# A nanobody interface with a bacterial antibiotic biosynthesis monooxygenase

The target was a bacterial antibiotic biosynthesis monooxygenase: MFLAMNQFRVNPERAADFERAWRERDSYLDGVPGFLQFHLLKGGTDPDGAQLYSSHVMWTDEAAFRAWVGSDAFRKAHAQGSLKGITSGPPQLSGWTSVDLSREA

The starting nanobody, numbered sequentially rather than by an antibody scheme, was: QVQLVESGGGMVQPGGSLRLSCAASGFTISEYWMSWVRRAPGKGPEWVSDIFPFGGDTWYADSVKGRFTISRDNAKNTLYLQMNSLKPEDTALYYCARREYDGFGEYDHWGQGTQVTVSS

The predicted pose of the binder on its target:
Amino acid sequence: MFLAMNQFRVNPERAADFERAWRERDSYLDGVPGFLQFHLLKGGTDPDGAQLYSSHVMWTDEAAFRAWVGSDAFRKAHAQGSLKGITSGPPQLSGWTSVDLSREA
Amino acid sequence: QVQLVESGGGMVQPGGSLRLSCAASGFTISEYWMSWVRRAPGKGPEWVSDIFPFGGDTWYADSVKGRFTISRDNAKNTLYLQMNSLKPEDTALYYCARREYDGFGEYDHWGQGTQVTVSS
């Protein structure tokens, strides 16, 4: 399993607008090969007072994530709405591969 | 074969304006996350501005917000930085750079930079 995370710093006065934009957008993720789950998570605030959010997109593996980045679905998702004035900077991106924590006999 | 070539730097007095250009070849500029990054004398790199692929959302460092504008001309495959109300603190070597979304924002290609000097 591979988790792609985008962390957003949101002007606190615009947090409701940010959440509404996510509710109203089409992610184009349904039916994408290897897509598992999506969540938008609300965090605390950073030292500058920005409201933190993280989008968590779970994939079967990193290859599925990379294929999505090159796909028409990715382009359509990123061509939609603007977050201008809502976020204070570009998202911070990171990728994570699950570690198998099962115990074997 | 990916190349980024900056131009448009020079000497200007405080309060003046310059427009930097970055000619891209070997890729389609509108499909990539592009940045302007500057390096002032004796300092490390400082992120200045981003433009996102496709929809073209933009962001700016607080130090330049309201004075600088990033844009692109897709027909010319060229990135721009319009710099207005220039200050001595803006003196730096300005780089155009390409970032990878599937490299989580990592820079994979840089231009050689164009010098901007703001002094009276």

All structures and changes in binding described here were predicted by computation, and none was measured experimentally.

## Aromatic and acidic side chains of CDR2 and CDR3

The first mutant, F54L, ranked worse than the starting design, which served as the template (the best design so far, on which each mutant was built). In the binder's CDR2, Phe54 had rested against Phe74, Arg75 and His78 on a helical stretch of the target. Leucine is also hydrophobic but lacks the broad, flat ring that probably suited these neighbours. The mutant could not be placed reliably on the target.

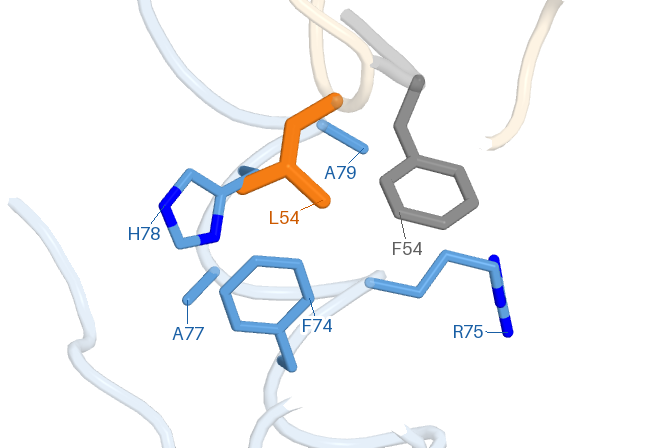
F54L overlaid on the template's pose, with the old side chain in gray, the new one in orange and target residues, including Phe74, Arg75 and His78, in blue. Only one of the repeated predictions is pictured each time, with dashes for its possible hydrogen bonds; the text goes by what most predictions agree on, which may be fewer bonds.

Predicted binding was also weaker with Y101W, in CDR3. The binder's Tyr101 had lain among the target's Phe65, Val69, Phe74 and Leu93 and formed a hydrogen bond to its Asn6. Tryptophan is bulkier and has no hydroxyl, so it may have fitted this hydrophobic patch less well, although there was no dependable model of the complex to show how.

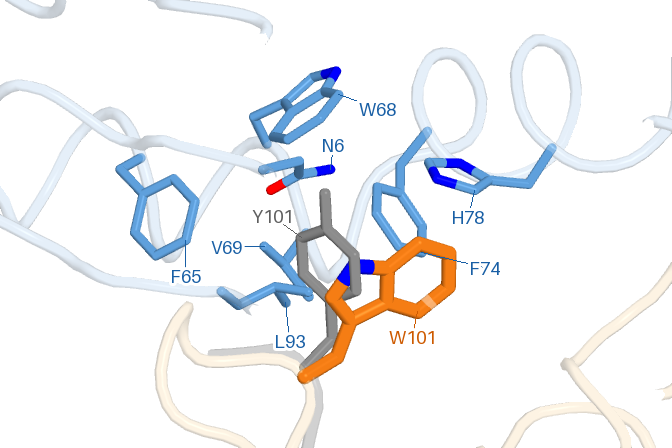
Y101W superimposed on the template's pose, among target residues Asn6, Phe65, Val69, Phe74 and Leu93.

The calculation disfavored D57S. Asp57 in CDR2 had both touched and hydrogen-bonded to Ser82 in a target loop. A serine can form hydrogen bonds too, but it is shorter and uncharged, and perhaps could not stand in for the carboxylate. The mutant's binding mode was uncertain, and the template kept its aspartate.

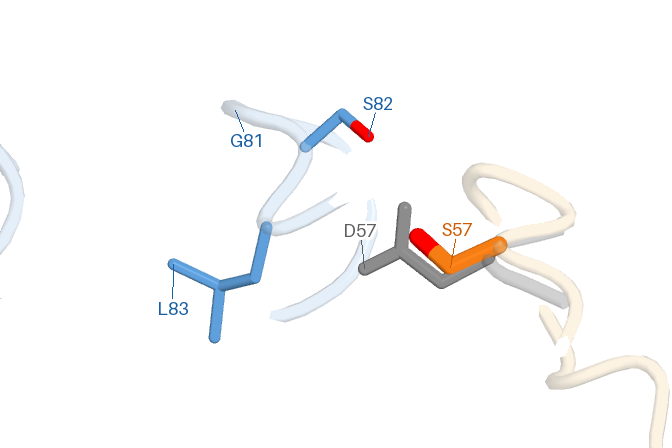
D57S overlaid on the template's pose, beside target residues Gly81, Ser82 and Leu83.

F54S was predicted to destabilize the complex. It put a small polar group in place of the CDR2 ring that had covered the target's Phe74, Arg75 and His78, and no trustworthy arrangement of the two proteins emerged. Together with the leucine result, this suggested that the site called for a large, preferably aromatic surface.

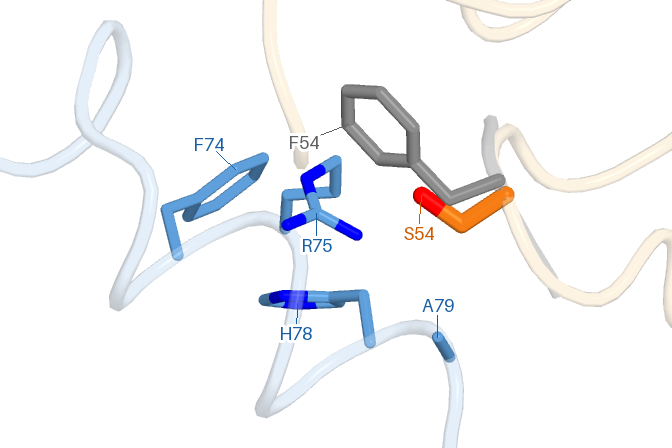
F54S set onto the template's pose, facing target residues Phe74, Arg75, His78 and Ala79.

The Y101L mutant ranked below the template. Leucine matched the nonpolar character of the target's Phe65, Val69, Phe74 and Leu93, but offered neither tyrosine's ring nor a hydroxyl for the target's Asn6. Its own contacts could not be established. With both a larger and a smaller replacement disfavored, shape seemed to matter at binder position 101 as well as hydrophobicity.

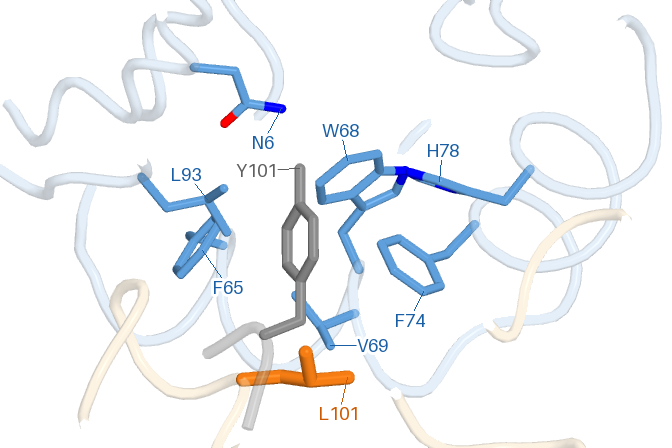
Y101L overlaid on the template's pose, with target residues Asn6, Phe65, Val69, Phe74 and Leu93.

Farther along CDR3, F104T was predicted to be damaging. Phe104 had spanned the target's strand residues Phe2, Leu93, Ser94 and Gly95 as well as its helical Phe65. A short, partly polar threonine would be unlikely to bridge so wide a surface, though the mutant's position was too uncertain to confirm this.

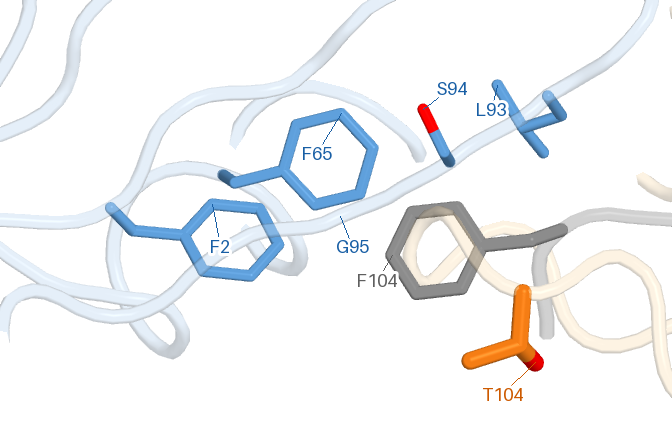
F104T with target residues Phe2, Phe65, Leu93, Ser94 and Gly95.

D102E weakened predicted binding. Asp102 in CDR3 had held the target's Arg66 through a salt bridge and a backbone hydrogen bond, while lying against both Arg66 and Val69. Glutamate preserves the charge but carries it one methylene farther out, which may have upset this compact arrangement. No reliable complex was obtained, and the starting design remained the template.

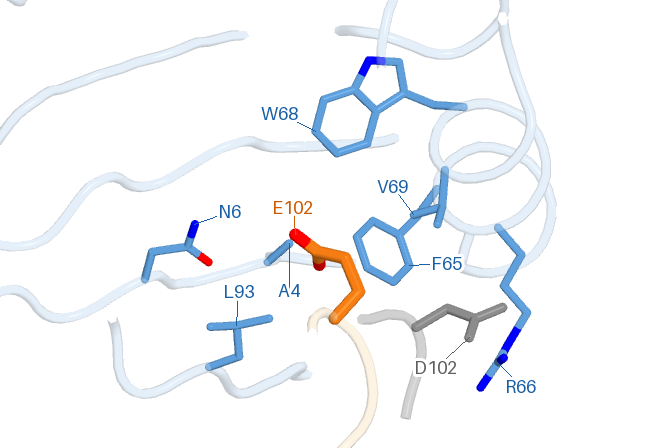
D102E superimposed on the template's pose, near target residues Phe65, Arg66 and Val69.

## CDR2 along the target's helix and adjoining loop

G55N strengthened predicted binding. The binder's Gly55 had formed a backbone-to-backbone hydrogen bond with the target's His78. Asparagine preserved that bond and added a side chain that leaned on the neighbouring Ala79. Elsewhere, binder Asp102 gained contact with target Phe65, while binder Phe52 lost contact with target His78. The extra packing near the end of the helix was a plausible source of the gain, and this mutant became the template.

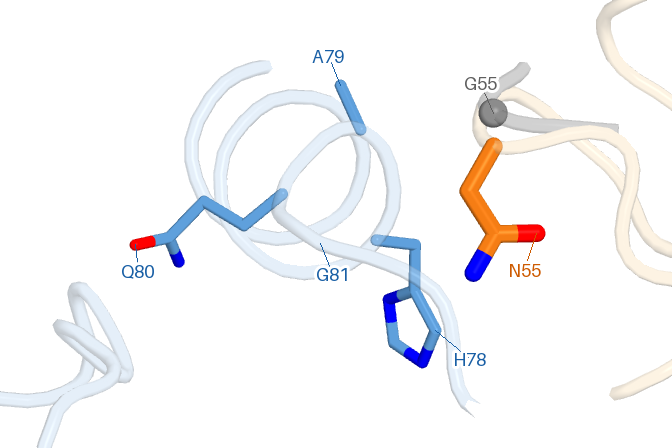
G55N beside target residues His78, Ala79, Gln80 and Gly81.

On the template carrying Asn55, F54L ranked far worse. The binder's Phe54 had by now reached the target's Ala79 in addition to Phe74, Arg75 and His78, whereas the leucine mutant again had no well-defined placement. The new side chain next door evidently did not make the ring dispensable.

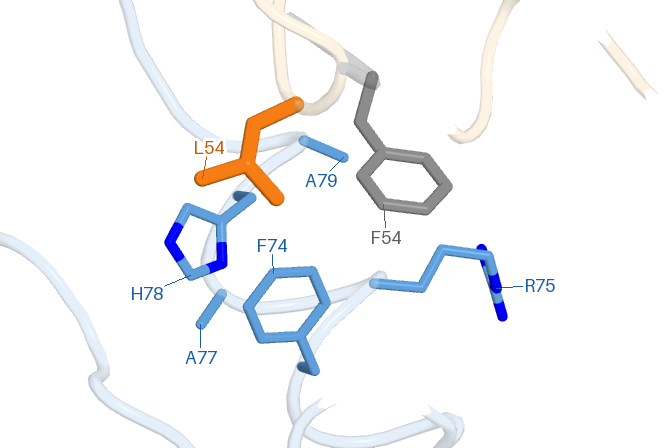
F54L overlaid on the Asn55 template's pose, against target residues Phe74, Arg75, His78 and Ala79.

D57S, made on the same template, was disfavored. Asp57 had been hydrogen-bonded to the target's Ser82 and to the backbone of Leu83. The mutant was modelled in a different pose, in which Ser57 bonded instead to the target's Arg66. This change of partner suggested that the aspartate helped to locate CDR2 on the target loop, and it was retained.

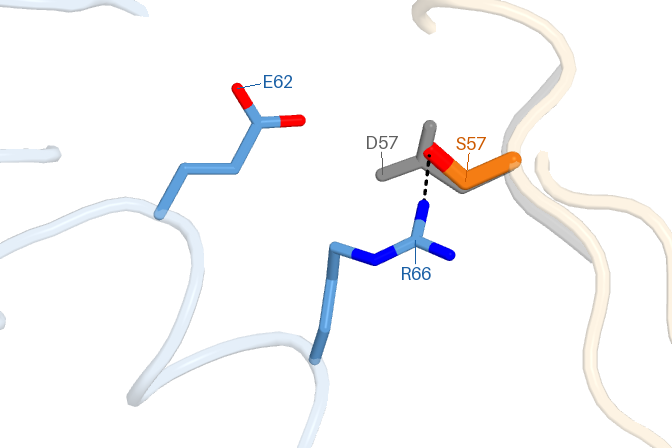
D57S with the previous binder laid onto the new pose, near target residues Glu62 and Arg66.

N55V was predicted to stabilize the complex. Valine gave up the backbone hydrogen bond to the target's His78, but kept the contact with Ala79 and extended it to Gln80 and Ser82. Binder Asp57 also settled against target Leu83, while binder Asp102 lost its contact with target Phe65. From glycine through asparagine to valine, broader packing where the helix meets the loop appeared to count for more than that one hydrogen bond. Val55 was carried forward in the template.

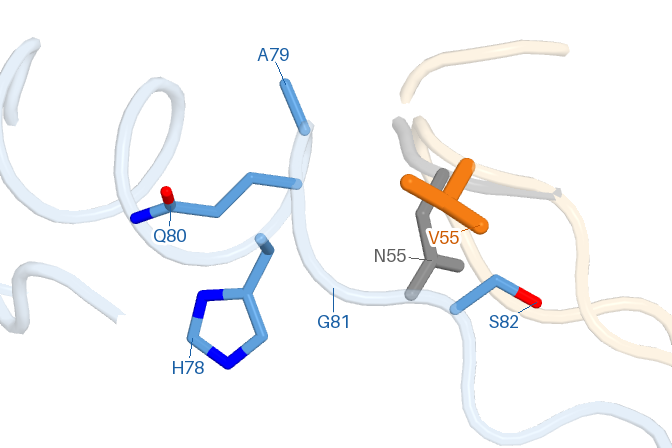
N55V alongside target residues His78, Ala79, Gln80, Gly81 and Ser82.

With Val55 in place, F54L made predicted binding much weaker. The phenylalanine had still been seated on the target's Phe74, Arg75, His78 and Ala79, and its replacement once more left the complex without a credible geometry. The preference for the ring thus held whether binder position 55 was glycine, asparagine or valine.

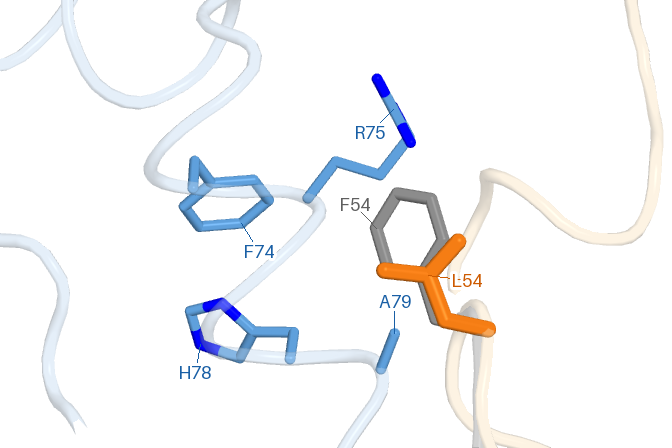
F54L set onto the Val55 template's pose, with target residues Phe74, Arg75, His78 and Ala79.

## Hydrophobic surfaces on the target's strands and helices

The calculation strongly disfavored F104R. Arginine formed a salt bridge with the target's Glu62, but abandoned the phenylalanine's contacts with Phe2, Phe65, Leu93, Ser94 and Gly95. The binder gained a backbone hydrogen bond from Gly103 to target Gly95 and a contact from Trp33 to target Pro91. It lost the packing of Phe54 on target Ala79 and of Asp57 on target Leu83, along with the hydrogen bond from Trp59 to target Thr87. The new polar interactions apparently could not repay the loss of an aromatic ring from a largely nonpolar patch.

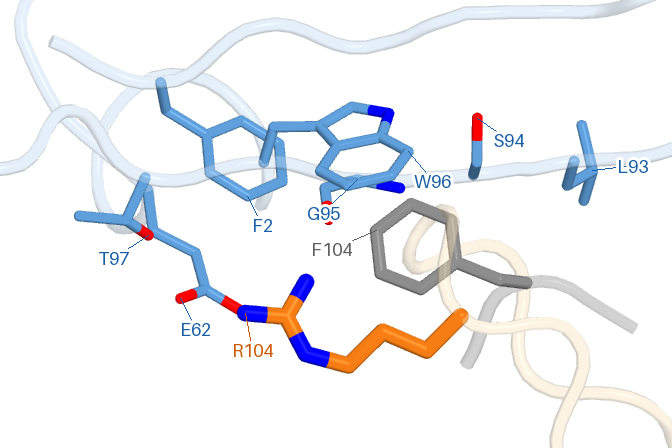
F104R among target residues Phe2, Glu62, Leu93, Ser94 and Gly95.

P53L was predicted to be advantageous. Pro53 in CDR2 had only grazed the target's His78, whereas leucine lay against both His78 and Phe74. The binder's Trp33 also picked up a contact with target Pro91. The longer nonpolar side chain probably filled space beside the two target rings, although releasing proline's constraint on the backbone may have contributed. Leu53 joined Val55 in the template.

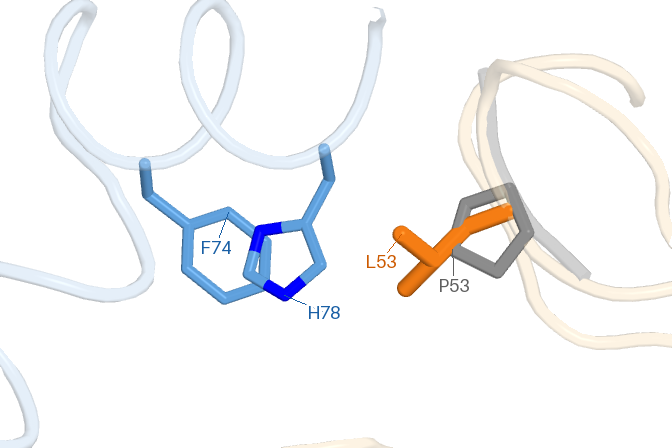
P53L next to target residues Phe74 and His78.

## Rim and core positions across the three CDRs

The D50M mutant ranked far below this template. Asp50, at the start of CDR2, had made only marginal contact with the target's Pro90, and methionine engaged it more fully. However, binder Phe52 shifted from target Pro91 to His78, while binder Leu53 lost His78 and binder Trp33 lost target Leu93. Binder Tyr101 recovered a hydrogen bond to target Asn6 that the template lacked. The longer side chain seemed to have won its contact by disturbing its neighbours.

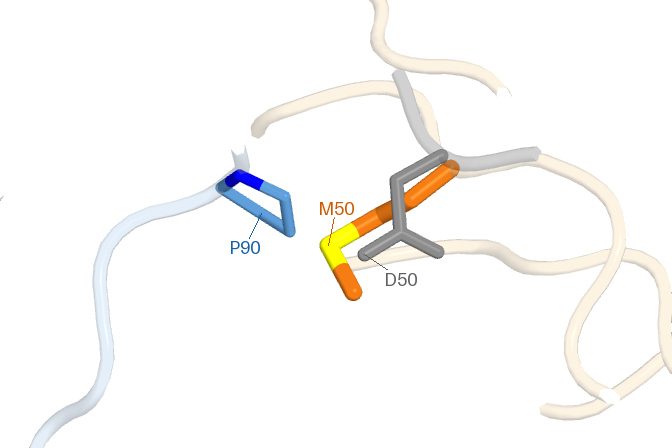
D50M beside target residue Pro90.

In CDR1, E31R was predicted to be highly damaging. Glu31 had sat at the fringe of the interface, just brushing the target's Arg75. Reversing its charge may have turned an attraction into a repulsion, since electrostatic effects do not require close packing. The mutant had no convincing placement, so the contacts could not account for the size of the effect.

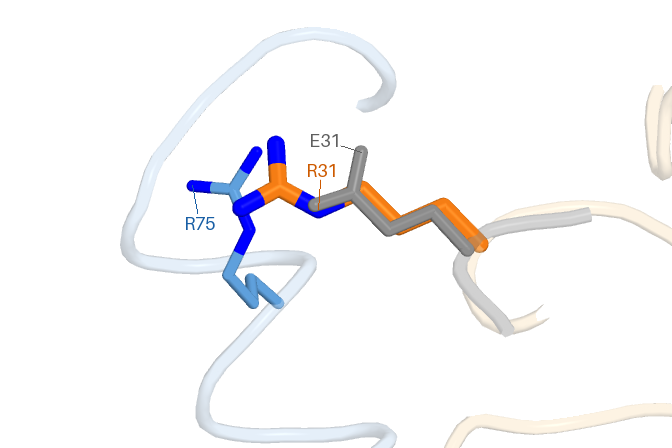
E31R overlaid on the template's pose, near target residue Arg75.

Predicted binding fell sharply when Y101W was made on the template containing Leu53 and Val55. Tryptophan kept all of tyrosine's contacts, with the target's Phe65, Val69, Phe74 and Leu93, and added His78. The only loss was between binder Val55 and target Ser82, as Tyr101 had no hydrogen bond to Asn6 in this template. These changes did not readily explain the result, though a strained fit of the larger ring was possible.

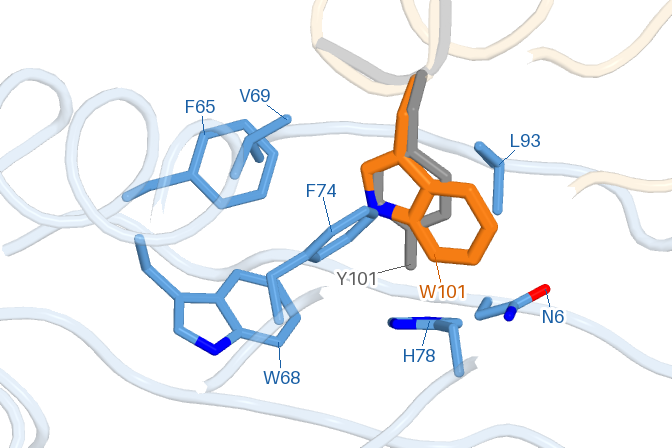
Y101W surrounded by target residues Phe65, Val69, Phe74, His78 and Leu93.

D50Y was predicted to destabilize the complex greatly. Like methionine, tyrosine pressed against the target's Pro90, while binder Phe52 gained target His78 and binder Tyr101 bonded to target Asn6. The binder's Trp33, Leu53 and Val55 lost their respective contacts with the target's Leu93, His78 and Ala79. Two quite different side chains had caused similar rearrangements, pointing to crowding at position 50, or perhaps a need for its negative charge.

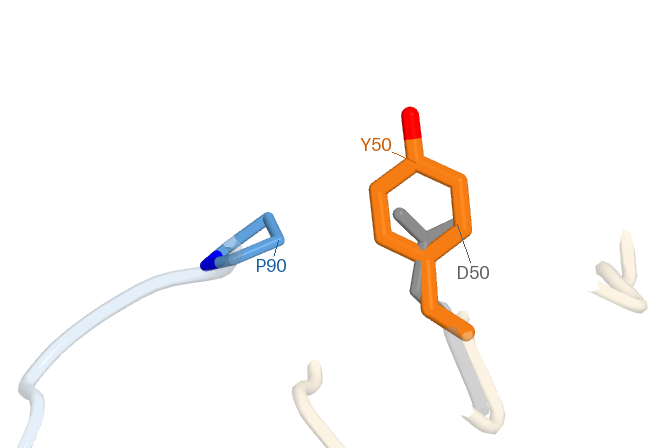
D50Y beside target residue Pro90.

W33V was heavily disfavored by the calculation. Trp33 in CDR1 had reached across the target's Pro91 and Leu93, where the loop runs into a strand, but valine made no consistent contact with the target. Binder Leu53 also lost target His78, although binder Tyr101 regained its bond to target Asn6. Valine was presumably too short to replace the indole ring, and the template was left unchanged.

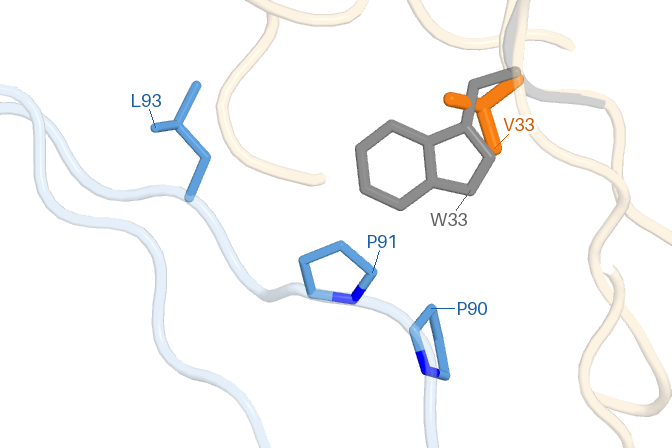
W33V with target residues Pro90, Pro91 and Leu93.

## The interface as a whole

The best design carried P53L+G55V, with position 55 having passed through asparagine. It ranked far better than the starting nanobody, and its interface was predicted with confidence.

Its sequence was: QVQLVESGGGMVQPGGSLRLSCAASGFTISEYWMSWVRRAPGKGPEWVSDIFLFVGDTWYADSVKGRFTISRDNAKNTLYLQMNSLKPEDTALYYCARREYDGFGEYDHWGQGTQVTVSS

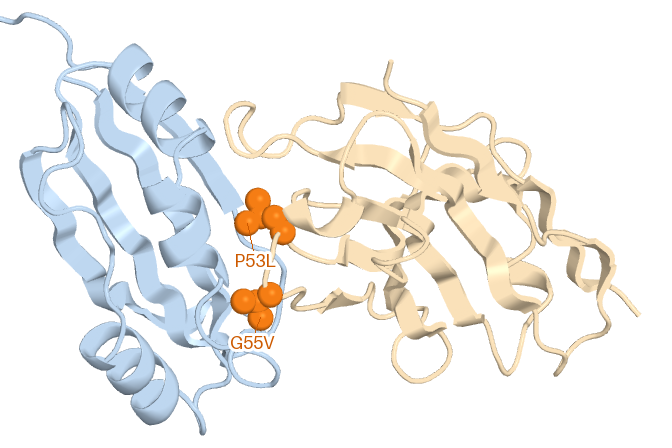
The whole final complex, with the target in pale blue, the binder in pale orange and the side chains changed by P53L+G55V as orange spheres.

The predictions favored a binder that met this target with well-fitted aromatic side chains. These were Phe54 on the target's helical Phe74, Arg75 and His78, Tyr101 among its Phe65, Val69, Phe74 and Leu93, Phe104 across its strands, and Trp33 over its Pro91 and Leu93. Aspartate was preferred to serine at binder position 57, facing target Ser82 and Leu83, and to glutamate at position 102, facing target Arg66. The binder's Trp47, Phe52 and Trp59 lined the target loop around Pro90 and Pro91, but were never substituted, so their importance remained untested.

The computed gains came from moderately sized side chains at CDR2 positions that had offered little packing. The calculation favored leucine at 53, against the target's Phe74 and His78, and valine at 55, against its Ala79, Gln80 and Ser82.

The predictions argued against replacing the tested aromatic residues with smaller or charged ones, enlarging Tyr101 to tryptophan, putting bulky neutral residues in place of Asp50, or setting an arginine at position 31 near the target's Arg75. A new hydrogen bond or salt bridge was not in itself a sign of stronger predicted binding, since several strongly disfavored mutants gained one while giving up established packing.